# Mutating an antibody Fv against ribosomal protein bL9

Our target is the large ribosomal subunit protein bL9: MADVQVVLLETVPDLGDIGDVRSVAAGYARNFLLPRRLAVPATRQRLDDAQFQTELQDRREENARREAQHIADMIQGVTLTIHVQVGGQGRMHGQITNRDVATALVEQHGAEIDRHLIQIDSPIRSLGRYLVPIRLAAGLEASVMLDVVEQEDEPEPVVEEEAEETDDDLGVSRLGR

Here is our starting Fv, with each chain numbered sequentially: VH: QVQLVQSGAEVKKPGSSVKVSCKASGGTFKNLNISWVRQAPGQGLEWMGWIMSRAGITNYAQKFQGRVIITADESSNTAYMELNSLKSEDTAVYYCAKIRIFLSAEGGITIILYLDIWGQGTMVTVSS VL: DIVLTQTPLSLPVSLGDQASISCRSSQSLLGGYGYGSLHWYLQKPGQSPKLLIYKVSNRASGVPDRFSGSGSGTDFTLKISRVEAEDLGVYFCSQDYGLRPFTFGAGTKLELK

Here is the predicted structure of the unmutated complex.
Amino acid sequence: MADVQVVLLETVPDLGDIGDVRSVAAGYARNFLLPRRLAVPATRQRLDDAQFQTELQDRREENARREAQHIADMIQGVTLTIHVQVGGQGRMHGQITNRDVATALVEQHGAEIDRHLIQIDSPIRSLGRYLVPIRLAAGLEASVMLDVVEQEDEPEPVVEEEAEETDDDLGVSRLGR
Amino acid sequence: QVQLVQSGAEVKKPGSSVKVSCKASGGTFKNLNISWVRQAPGQGLEWMGWIMSRAGITNYAQKFQGRVIITADESSNTAYMELNSLKSEDTAVYYCAKIRIFLSAEGGITIILYLDIWGQGTMVTVSS
Amino acid sequence: DIVLTQTPLSLPVSLGDQASISCRSSQSLLGGYGYGSLHWYLQKPGQSPKLLIYKVSNRASGVPDRFSGSGSGTDFTLKISRVEAEDLGVYFCSQDYGLRPFTFGAGTKLELK
């Protein structure tokens, strides 16, 4: 019947997120939200309190970090394969960049990571396997295995589909013409 | 290029269950991060839940909590959605879609999910 | 759950018209230590939905530049500068909320007058 104002200390489905102020039925607050420490009464003094606002921000950051740990677990230890051209000594003409790693993550694992989080400490200019850290936040890091392999010298069949469509005869067609 | 291919249409009786499959093909994609969305005839889209198989987490819409089970089999590169205790209101096209994840840590942690590739849909009809 | 309110629900147009679709969120998106964003999907007749715009304003691969998305907080807009026949269908806005429930708007049907 009477409504009261509360500020949420945790995300409550269908009600709001950490720090939101909501008007709720007094019984809902008294019997559910307050006993479970999901919210506290929203007084003007509390909402204006700098220490309380800092606590809310700390809770938001901790929750975001916990959710980011799930994302880190998704990518931890996955293998990325990058095909490169090399000279006669197995040395690349350039180097693998964090953009290249970011592209591989999206294409091979569906993870769009800001490339500035990808740590390449020393230039990668040779074939081989490299451990590449991804720094997601303070104290939250995942590592991926980068497998740098020589690009196949066999050209992509133009499209074996097109060859199938041509019905046997790209070569024969050229000769016949 | 990754495609999601779903199992065929099904006709079910009220009270029964359905299990729809969603196979990722056309690549070596190993992370099954799949969301399930349904669309009743003539209606909009309704999210049901998702799975992030490598992270070992699932999330279900509250409306379906207790009736839906979303699983993945990484060896066959296939995700599944099972909906139990079917009612006529569950008649819909059921879509799987691949989750793209964006994560940024500049100025705080930001996590954004969206659905970049959708399956062709599976019609499930529930009738007496 | 976050509610997304689309307007209009039906948008009759002539080819070549500019079209504008609004999506309003019941809760602010992208704030503070926020996660979540707003996305747009197009469902052409008889087809699955397809990603059109992600993270407010980014066009998906193959989406022409006549499509643009904008907005912040609770108010978001999709614009089509010159409607073409292949643009007809139902447009859905969608929000993610980090690793929590997705929601969709009710859809806006873009159709010929």
């Amino acid at each position: 019947m009477a409504d009261v104002q509360v500020v949420l200390l945790e995300t409550v489905p269908d009600l709001g997120d950490i720090g939101d102020v909501r008007s709720v039925a007094a019984g809902y607050a008294r019997n559910f939200l307050l006993p479970r420490r999901l919210a506290v009464p929203a007084t003007r003094q509390r909402l204006d309190d700098a220490q309380f606002q800092t606590e809310l921000q700390d809770r938001r950051e901790e929750n975001a970090r916990r959710e980011a740990q799930h994302i880190a677990d998704m990518i931890q230890g996955v293998t990325l394969t990058i095909h490169v051209q090399v000279g006669g000594q197995g040395r690349m003409h350039g180097q693998i960049t964090n953009r290249d790693v970011a592209t591989a993550l999206v294409e091979q694992h569906g993870a769009e990571i800001d490339r500035h989080l990808i740590q390449i400490d020393s230039p990668i200019r040779s074939l081989g396997r490299y451990l590449v850290p991804i720094r997601l936040a303070a104290g939250l890091e995942a590592s991926v295995m980068l497998d740098v392999v020589e690009q196949e010298d066999e050209p992509e069949p133009v499209v074996e589909e097109e060859a199938e469509e041509t019905d046997d005869d790209l070569g024969v067609s050229r000769l016949g013409r | 290029q990754v495609q999601l291919v779903q199992s065929g249409a099904e006709v079910k009786k009220p009270g029964s269950s359905v299990k729809v499959s969603c196979k990722a093909s056309g690549g070596t994609f190993k992370n099954l991060n799949i969301s399930w969305v349904r669309q009743a005839p003539g209606q909009g889209l309704e999210w049901m839940g998702w799975i992030m198989s490598r992270a070992g987490i699932t999330n279900y819409a509250q409306k379906f909590q207790g009736r839906v089970i979303i699983t993945a089999d990484e060896s066959s590169n296939t995700a599944y959605m099972e909906l139990n205790s079917l009612k006529s209101e569950d008649t819909a096209v059921y879509y799987c879609a691949k989750i793209r994840i964006f994560l940024s840590a500049e100025g705080g942690i930001t996590i954004i999910l969206y659905l970049d590739i959708w399956g062709q849909g599976t019609m499930v009809t529930v009738s007496s | 759950d976050i509610v997304l309110t689309q307007t209009p629900l039906s948008l009759p147009v002539s080819l070549g018209d500019q079209a504008s679709i609004s999506c309003r969120s019941s809760q602010s998106l992208l704030g503070g230590y926020g996660y979540g964003s707003l996305h747009w999907y197009l469902q052409k007749p008889g087809q699955s939905p397809k990603l059109l715009i992600y993270k407010v304003s980014n066009r998906a691969s193959g989406v022409p530049d006549r499509f643009s998305g904008s907005g912040s907080g609770t108010d978001f807009t999709l614009k089509i500068s010159r409607v073409e026949a292949e643009d007809l269908g139902v447009y859905f806005c969608s929000q993610d909320y980090g690793l929590r429930p997705f929601t969709f708007g009710a859809g806006t049907k873009l159709e010929l007058k």

Every structure and binding outcome we discuss is a computational prediction rather than a measurement.

## Heavy-chain Ile57→Tyr and light-chain Tyr35→Trp

Consider first heavy-chain Ile57→Tyr with light-chain Tyr35→Trp. Predicted affinity falls relative to the baseline, our best design so far, so we keep neither. Heavy-chain Tyr57 meets the target's His70, as isoleucine did. Light-chain Trp35 still lies against the target's Ala64 and Glu67, but the tyrosine's hydrogen bond to Asn63 is gone. That may be the cost, though we cannot separate the two mutations.

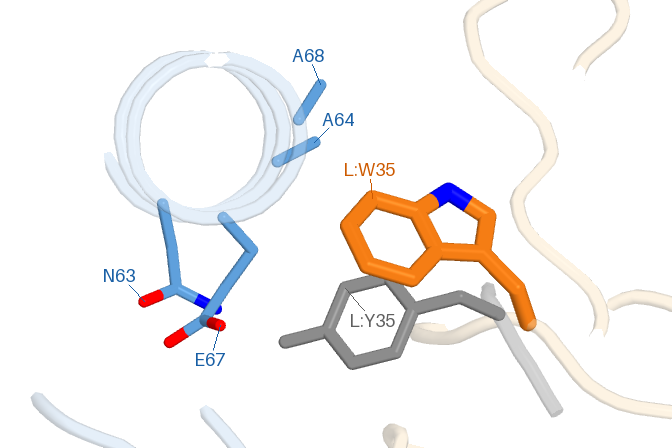
Light-chain Tyr35→Trp near the target's Asn63, Ala64 and Glu67, with the old side chain gray, the new one orange and target residues blue. Dashes in these pictures mark polar contacts in a single prediction; the description keeps to bonds found in a majority of the models.

## Heavy-chain Ile101→Val

We assess heavy-chain Ile101→Val, in CDR-H3, and the binder is predicted to underperform the baseline. Valine preserves the backbone hydrogen bonds to the target's Gly110 and Glu112 and still touches Met74, but no longer reaches Ile71. One carbon less apparently leaves this hydrophobic patch underfilled. Isoleucine stays.

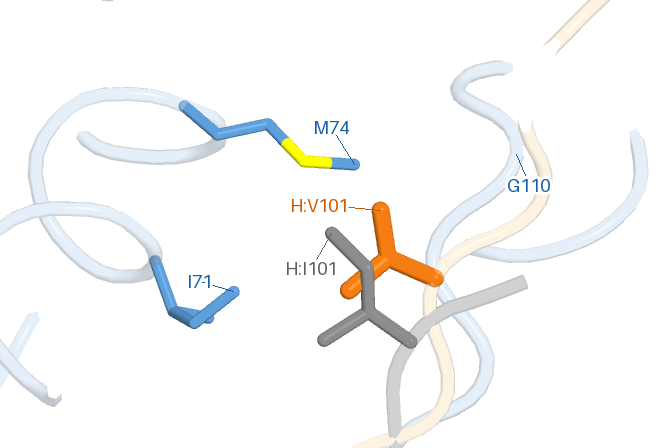
Heavy-chain Ile101→Val beside the target's Ile71, Met74 and Gly110.

## Heavy-chain Leu103→Phe

Following heavy-chain Leu103→Phe, the modelled binding is about as strong as before. The ring keeps leucine's contacts with the target's Ile71 and Leu136 and adds Ala72 and Ile113, but the backbone hydrogen bond to Asp114 disappears. Gains and losses plausibly cancel, and the baseline stands.

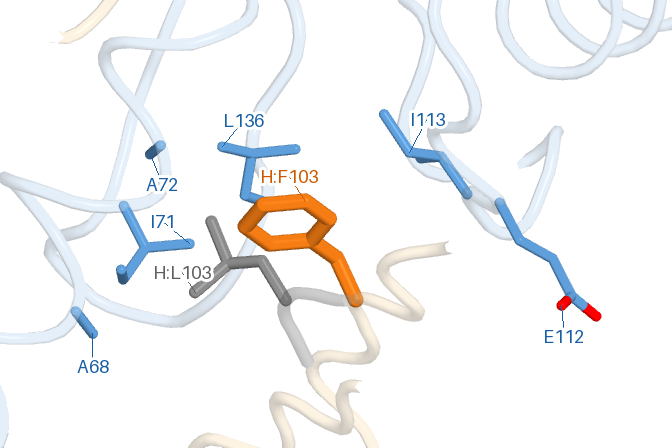
Heavy-chain Leu103→Phe among the target's Ile71, Ala72, Ile113 and Leu136.

## Heavy-chain Phe102→Tyr and light-chain Arg100→Leu

With heavy-chain Phe102→Tyr and light-chain Arg100→Leu, we expect affinity to decrease. Either ring at heavy-chain 102 rests against the target's Glu112. But light-chain Arg100 touched the target's Thr11 and formed salt bridges with Asp17 and Glu67, whereas leucine finds no stable partner, and the binder shifts. The missing charge is the likelier cause, although this trial doesn't isolate it. We drop both.

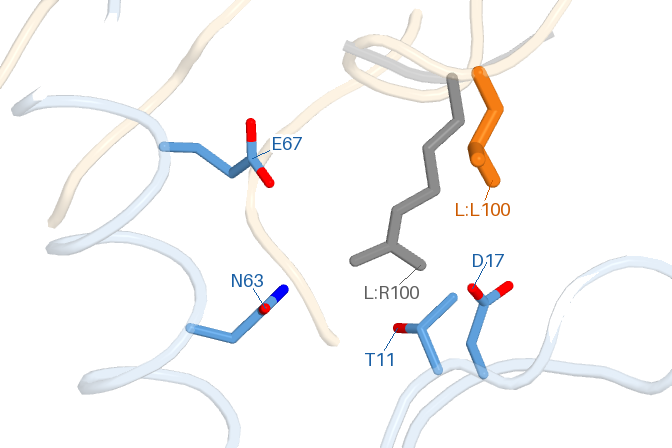
Light-chain Arg100→Leu with the target's Thr11, Asp17 and Glu67.

## Heavy-chain Ile109→Gly

If we make heavy-chain Ile109→Gly, the binder is predicted to hold the target more strongly. We give up side-chain contacts with the target's Ala64, Arg65, Ala68 and Ala137, and glycine instead forms a backbone hydrogen bond with Ala137. The binder repositions, bringing heavy-chain Lys30 against the target's Gln108 and heavy-chain Met52 against Met74. Perhaps glycine's flexibility lets CDR-H3 settle differently. This becomes our baseline.

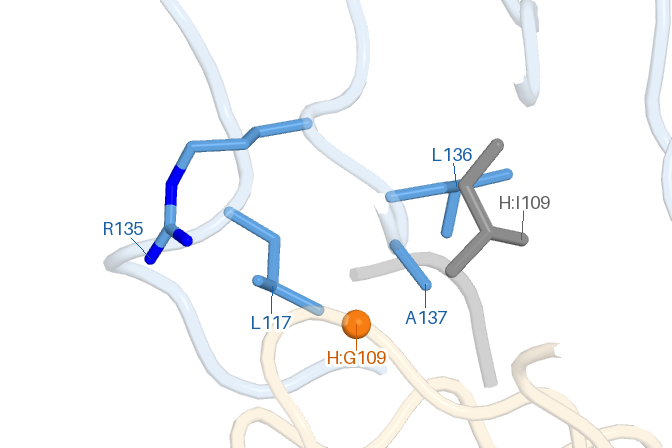
Heavy-chain Ile109→Gly near the target's Leu136 and Ala137, with the old binder laid onto the new pose.

## Heavy-chain Arg100→Lys and light-chain Gly98→His

Now consider heavy-chain Arg100→Lys with light-chain Gly98→His. Computed affinity is essentially unchanged, so the baseline holds. In this pose heavy-chain Arg100 has a salt bridge to the target's Glu112, while lysine only grazes Val106, Gly110 and Glu112. Light-chain 98 trades a faint contact with the target's Ile71 for one with Glu67. Unless the mutations offset each other, that salt bridge seems dispensable.

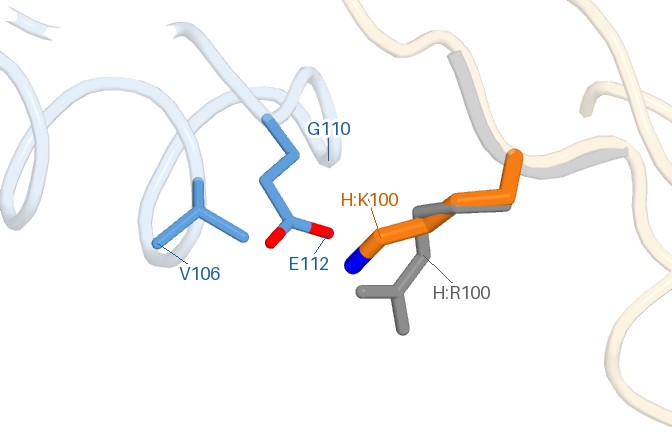
Heavy-chain Arg100→Lys by the target's Val106, Gly110 and Glu112, with the old binder laid onto the new pose.

## Light-chain Gly34→Ser

When we assess light-chain Gly34→Ser, the prediction falls far below the baseline, and we keep glycine. This CDR-L1 residue only brushed the target's Ala137 and Leu140, and serine makes no lasting contact. Yet the binder moves, and neighbouring light-chain Tyr35 loses the target's Ala68. Such faint contacts hardly explain the drop; the loop may need a shape that glycine allows.

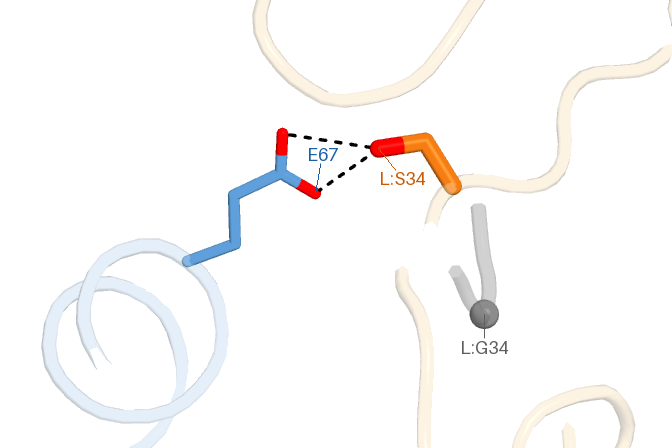
Light-chain Gly34→Ser and the target's Glu67, with the old binder laid onto the new pose.

## Heavy-chain Gly108→Asn

Following heavy-chain Gly108→Asn, the modelled binding is much weaker, so glycine stays here too. Both residues make the same backbone hydrogen bond with the target's Ala137. Elsewhere, heavy-chain Lys30 leaves the target's Gln108, and light-chain Tyr35 leaves Ala68. The local contacts offer no explanation, though a side chain might strain this part of CDR-H3.

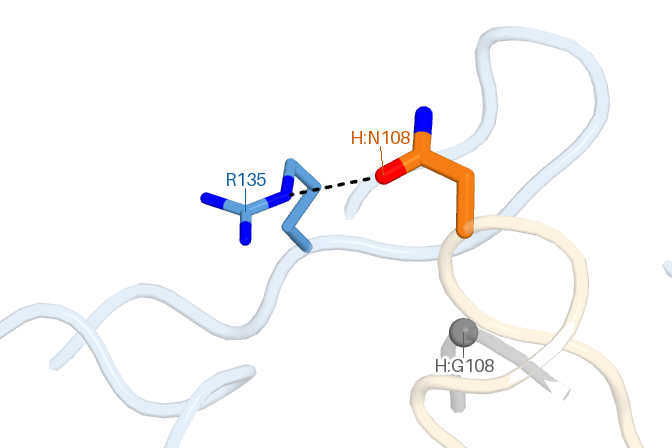
Heavy-chain Gly108→Asn near the target's Arg135.

## Heavy-chain Ile101→Arg and Phe102→Asn

With heavy-chain Ile101→Arg and Phe102→Asn together, expected affinity drops sharply, and we discard the pair. In the baseline, the isoleucine touches the target's Ala111 and bonds to the backbone of Glu112, while the phenylalanine covers Glu112. The variant cannot be placed reliably, so we have no new contacts to read. Putting polar side chains at both hydrophobic positions probably disrupts the loop's fit.

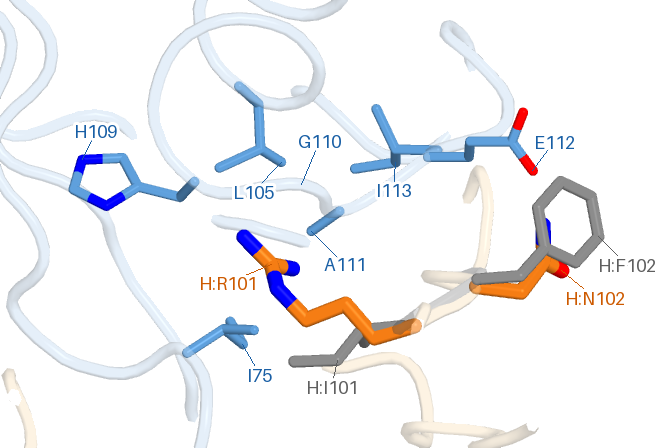
Heavy-chain Ile101→Arg and Phe102→Asn near the target's Gly110, Ala111 and Glu112, with the variant laid onto the earlier design's pose.

## Heavy-chain Phe102→Arg

If we make heavy-chain Phe102→Arg alone, the binder is predicted to bind less strongly. Arginine does form a salt bridge with the target's Glu112, but the ring's packing is lost and the binding position changes. A flat aromatic surface seems worth more here than a complementary charge. The baseline stands.

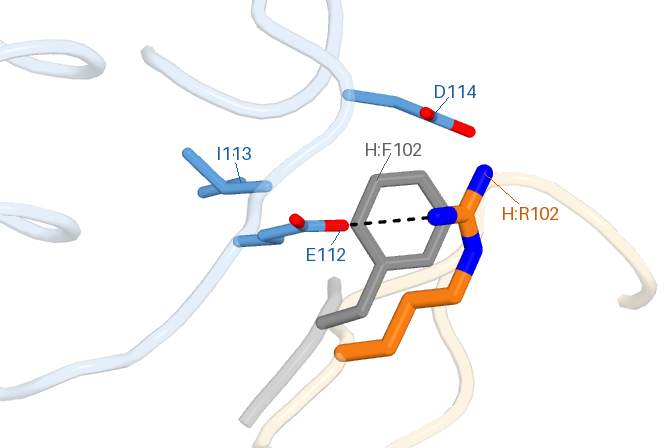
Heavy-chain Phe102→Arg beside the target's Glu112, Ile113 and Asp114.

## Heavy-chain Arg100→Tyr

Consider heavy-chain Arg100→Tyr. Predicted affinity stays roughly level with the baseline, which we retain. Tyrosine replaces the salt bridge to the target's Glu112 with a hydrogen bond and close packing, and heavy-chain Ile101 gains contact with the target's Met74. Together with the lysine trial, this suggests a tolerant position that needs no positive charge.

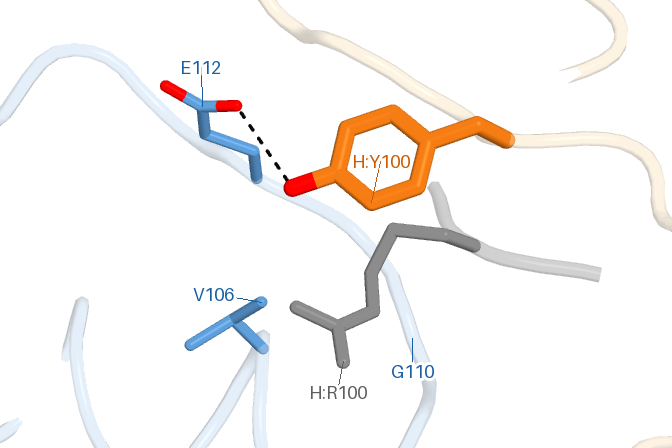
Heavy-chain Arg100→Tyr by the target's Val106, Gly110 and Glu112.

## Heavy-chain Phe102→Tyr and Leu103→Tyr

We assess heavy-chain Phe102→Tyr with Leu103→Tyr, and this binder is predicted to outperform the baseline. We carry both forward. Heavy-chain 102 still lies against the target's Glu112. Heavy-chain 103 exchanges the target's Ile75 and Ile113 for Ala68, Ile71, Leu117 and Leu136. It keeps its backbone bonds to Glu112 and Asp114, and adds a hydrogen bond to the backbone of Leu136.

The binder also moves, letting heavy-chain Asn31 and Arg54 bond to the backbone of the target's Met74. Tyrosine's hydroxyl could supply what phenylalanine lacked at heavy-chain 103, but without a single mutant, the credit belongs to the pair.

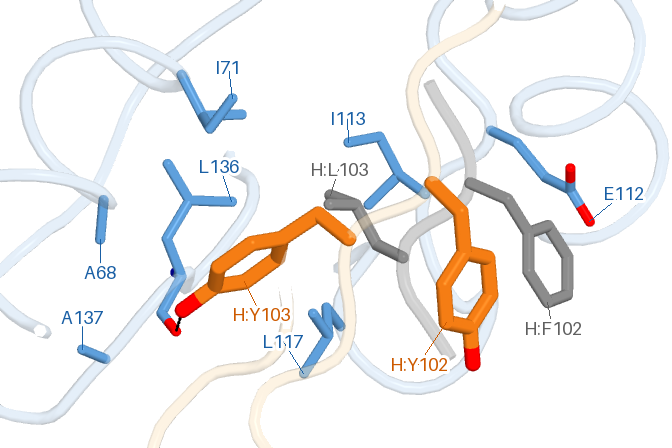
Heavy-chain Phe102→Tyr and Leu103→Tyr among the target's Ile71, Glu112, Leu117 and Leu136, with the old binder laid onto the new pose.

## Heavy-chain Gly109→Ile

Following heavy-chain Gly109→Ile, the modelled binding is stronger, giving us a new baseline. With the tyrosines in place, glycine had no persistent target contact. Isoleucine regains the target's Ala64, Arg65, Ala68 and Ala137, and light-chain Tyr33 picks up the target's Glu61 and Ala64. Notice that we have reversed an earlier favorable mutation. The better residue here evidently depends on its neighbours and on how the loop sits.

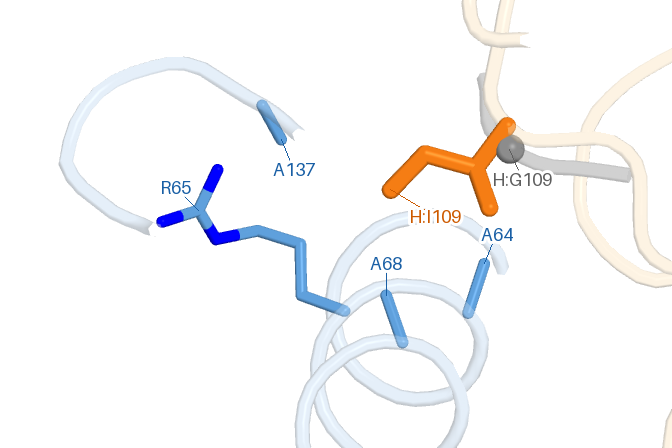
Heavy-chain Gly109→Ile against the target's Ala64, Arg65, Ala68 and Ala137.

## Heavy-chain Arg54→Tyr

With heavy-chain Arg54→Tyr, in CDR-H2, we expect affinity to decrease. Arginine hydrogen-bonds to the backbone of the target's Met74 and Gln76 and lies along Met74 and Val78. Tyrosine touches Asp73 and Met74 but loses those bonds. Backbone carbonyls at the end of a helix suit a positively charged donor, which probably explains the preference. We keep arginine.

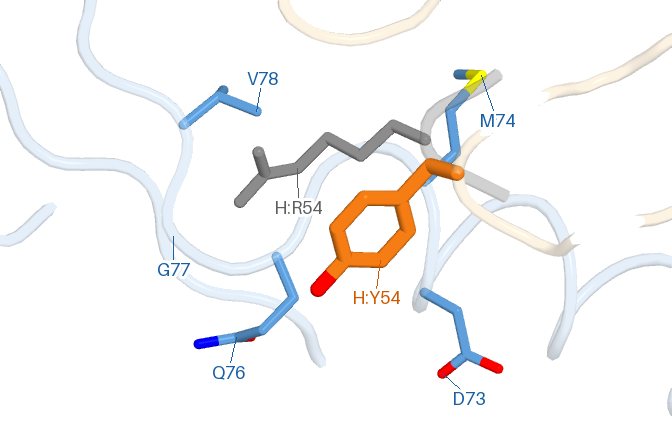
Heavy-chain Arg54→Tyr near the target's Asp73, Met74, Gln76 and Val78.

## What bL9 wants from a binder

Our best design differs from the start only by heavy-chain Phe102→Tyr and Leu103→Tyr. It is predicted to bind far better, with a confidently modelled interface.

Here is its sequence: VH: QVQLVQSGAEVKKPGSSVKVSCKASGGTFKNLNISWVRQAPGQGLEWMGWIMSRAGITNYAQKFQGRVIITADESSNTAYMELNSLKSEDTAVYYCAKIRIYYSAEGGITIILYLDIWGQGTMVTVSS VL: DIVLTQTPLSLPVSLGDQASISCRSSQSLLGGYGYGSLHWYLQKPGQSPKLLIYKVSNRASGVPDRFSGSGSGTDFTLKISRVEAEDLGVYFCSQDYGLRPFTFGAGTKLELK

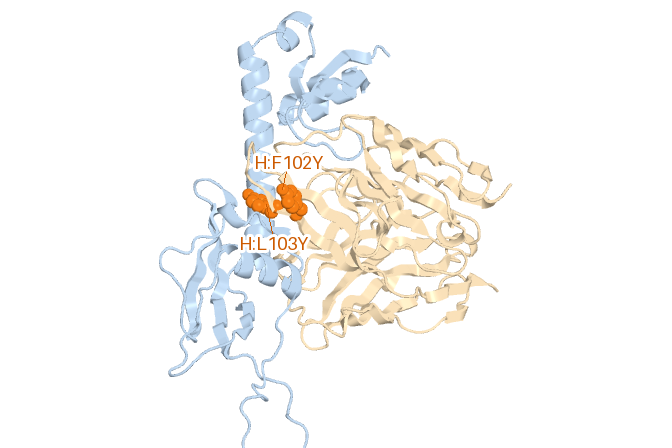
The final complex, with the target pale blue, the binder pale orange and the side chains that differ from the start as orange spheres.

The predictions favor a CDR-H3 that pairs its backbone with the target's Gly110, Glu112 and Asp114 while covering the hydrophobic surface around Ile71, Met74 and Leu136. On the heavy chain, that means isoleucine at 101, an aromatic ring at 102 and, in the best combination, tyrosines at both 102 and 103. With those present, isoleucine is preferred at 109. Heavy-chain 100 appears more forgiving.

Around that core, the models favor heavy-chain Arg54 for the target's backbone at Met74 and Gln76 and, less certainly, light-chain Arg100 for the target's Asp17. They argue against shortening heavy-chain 101, putting arginine at heavy-chain 102, or making the tested additions of a side chain at heavy-chain Gly108 and light-chain Gly34.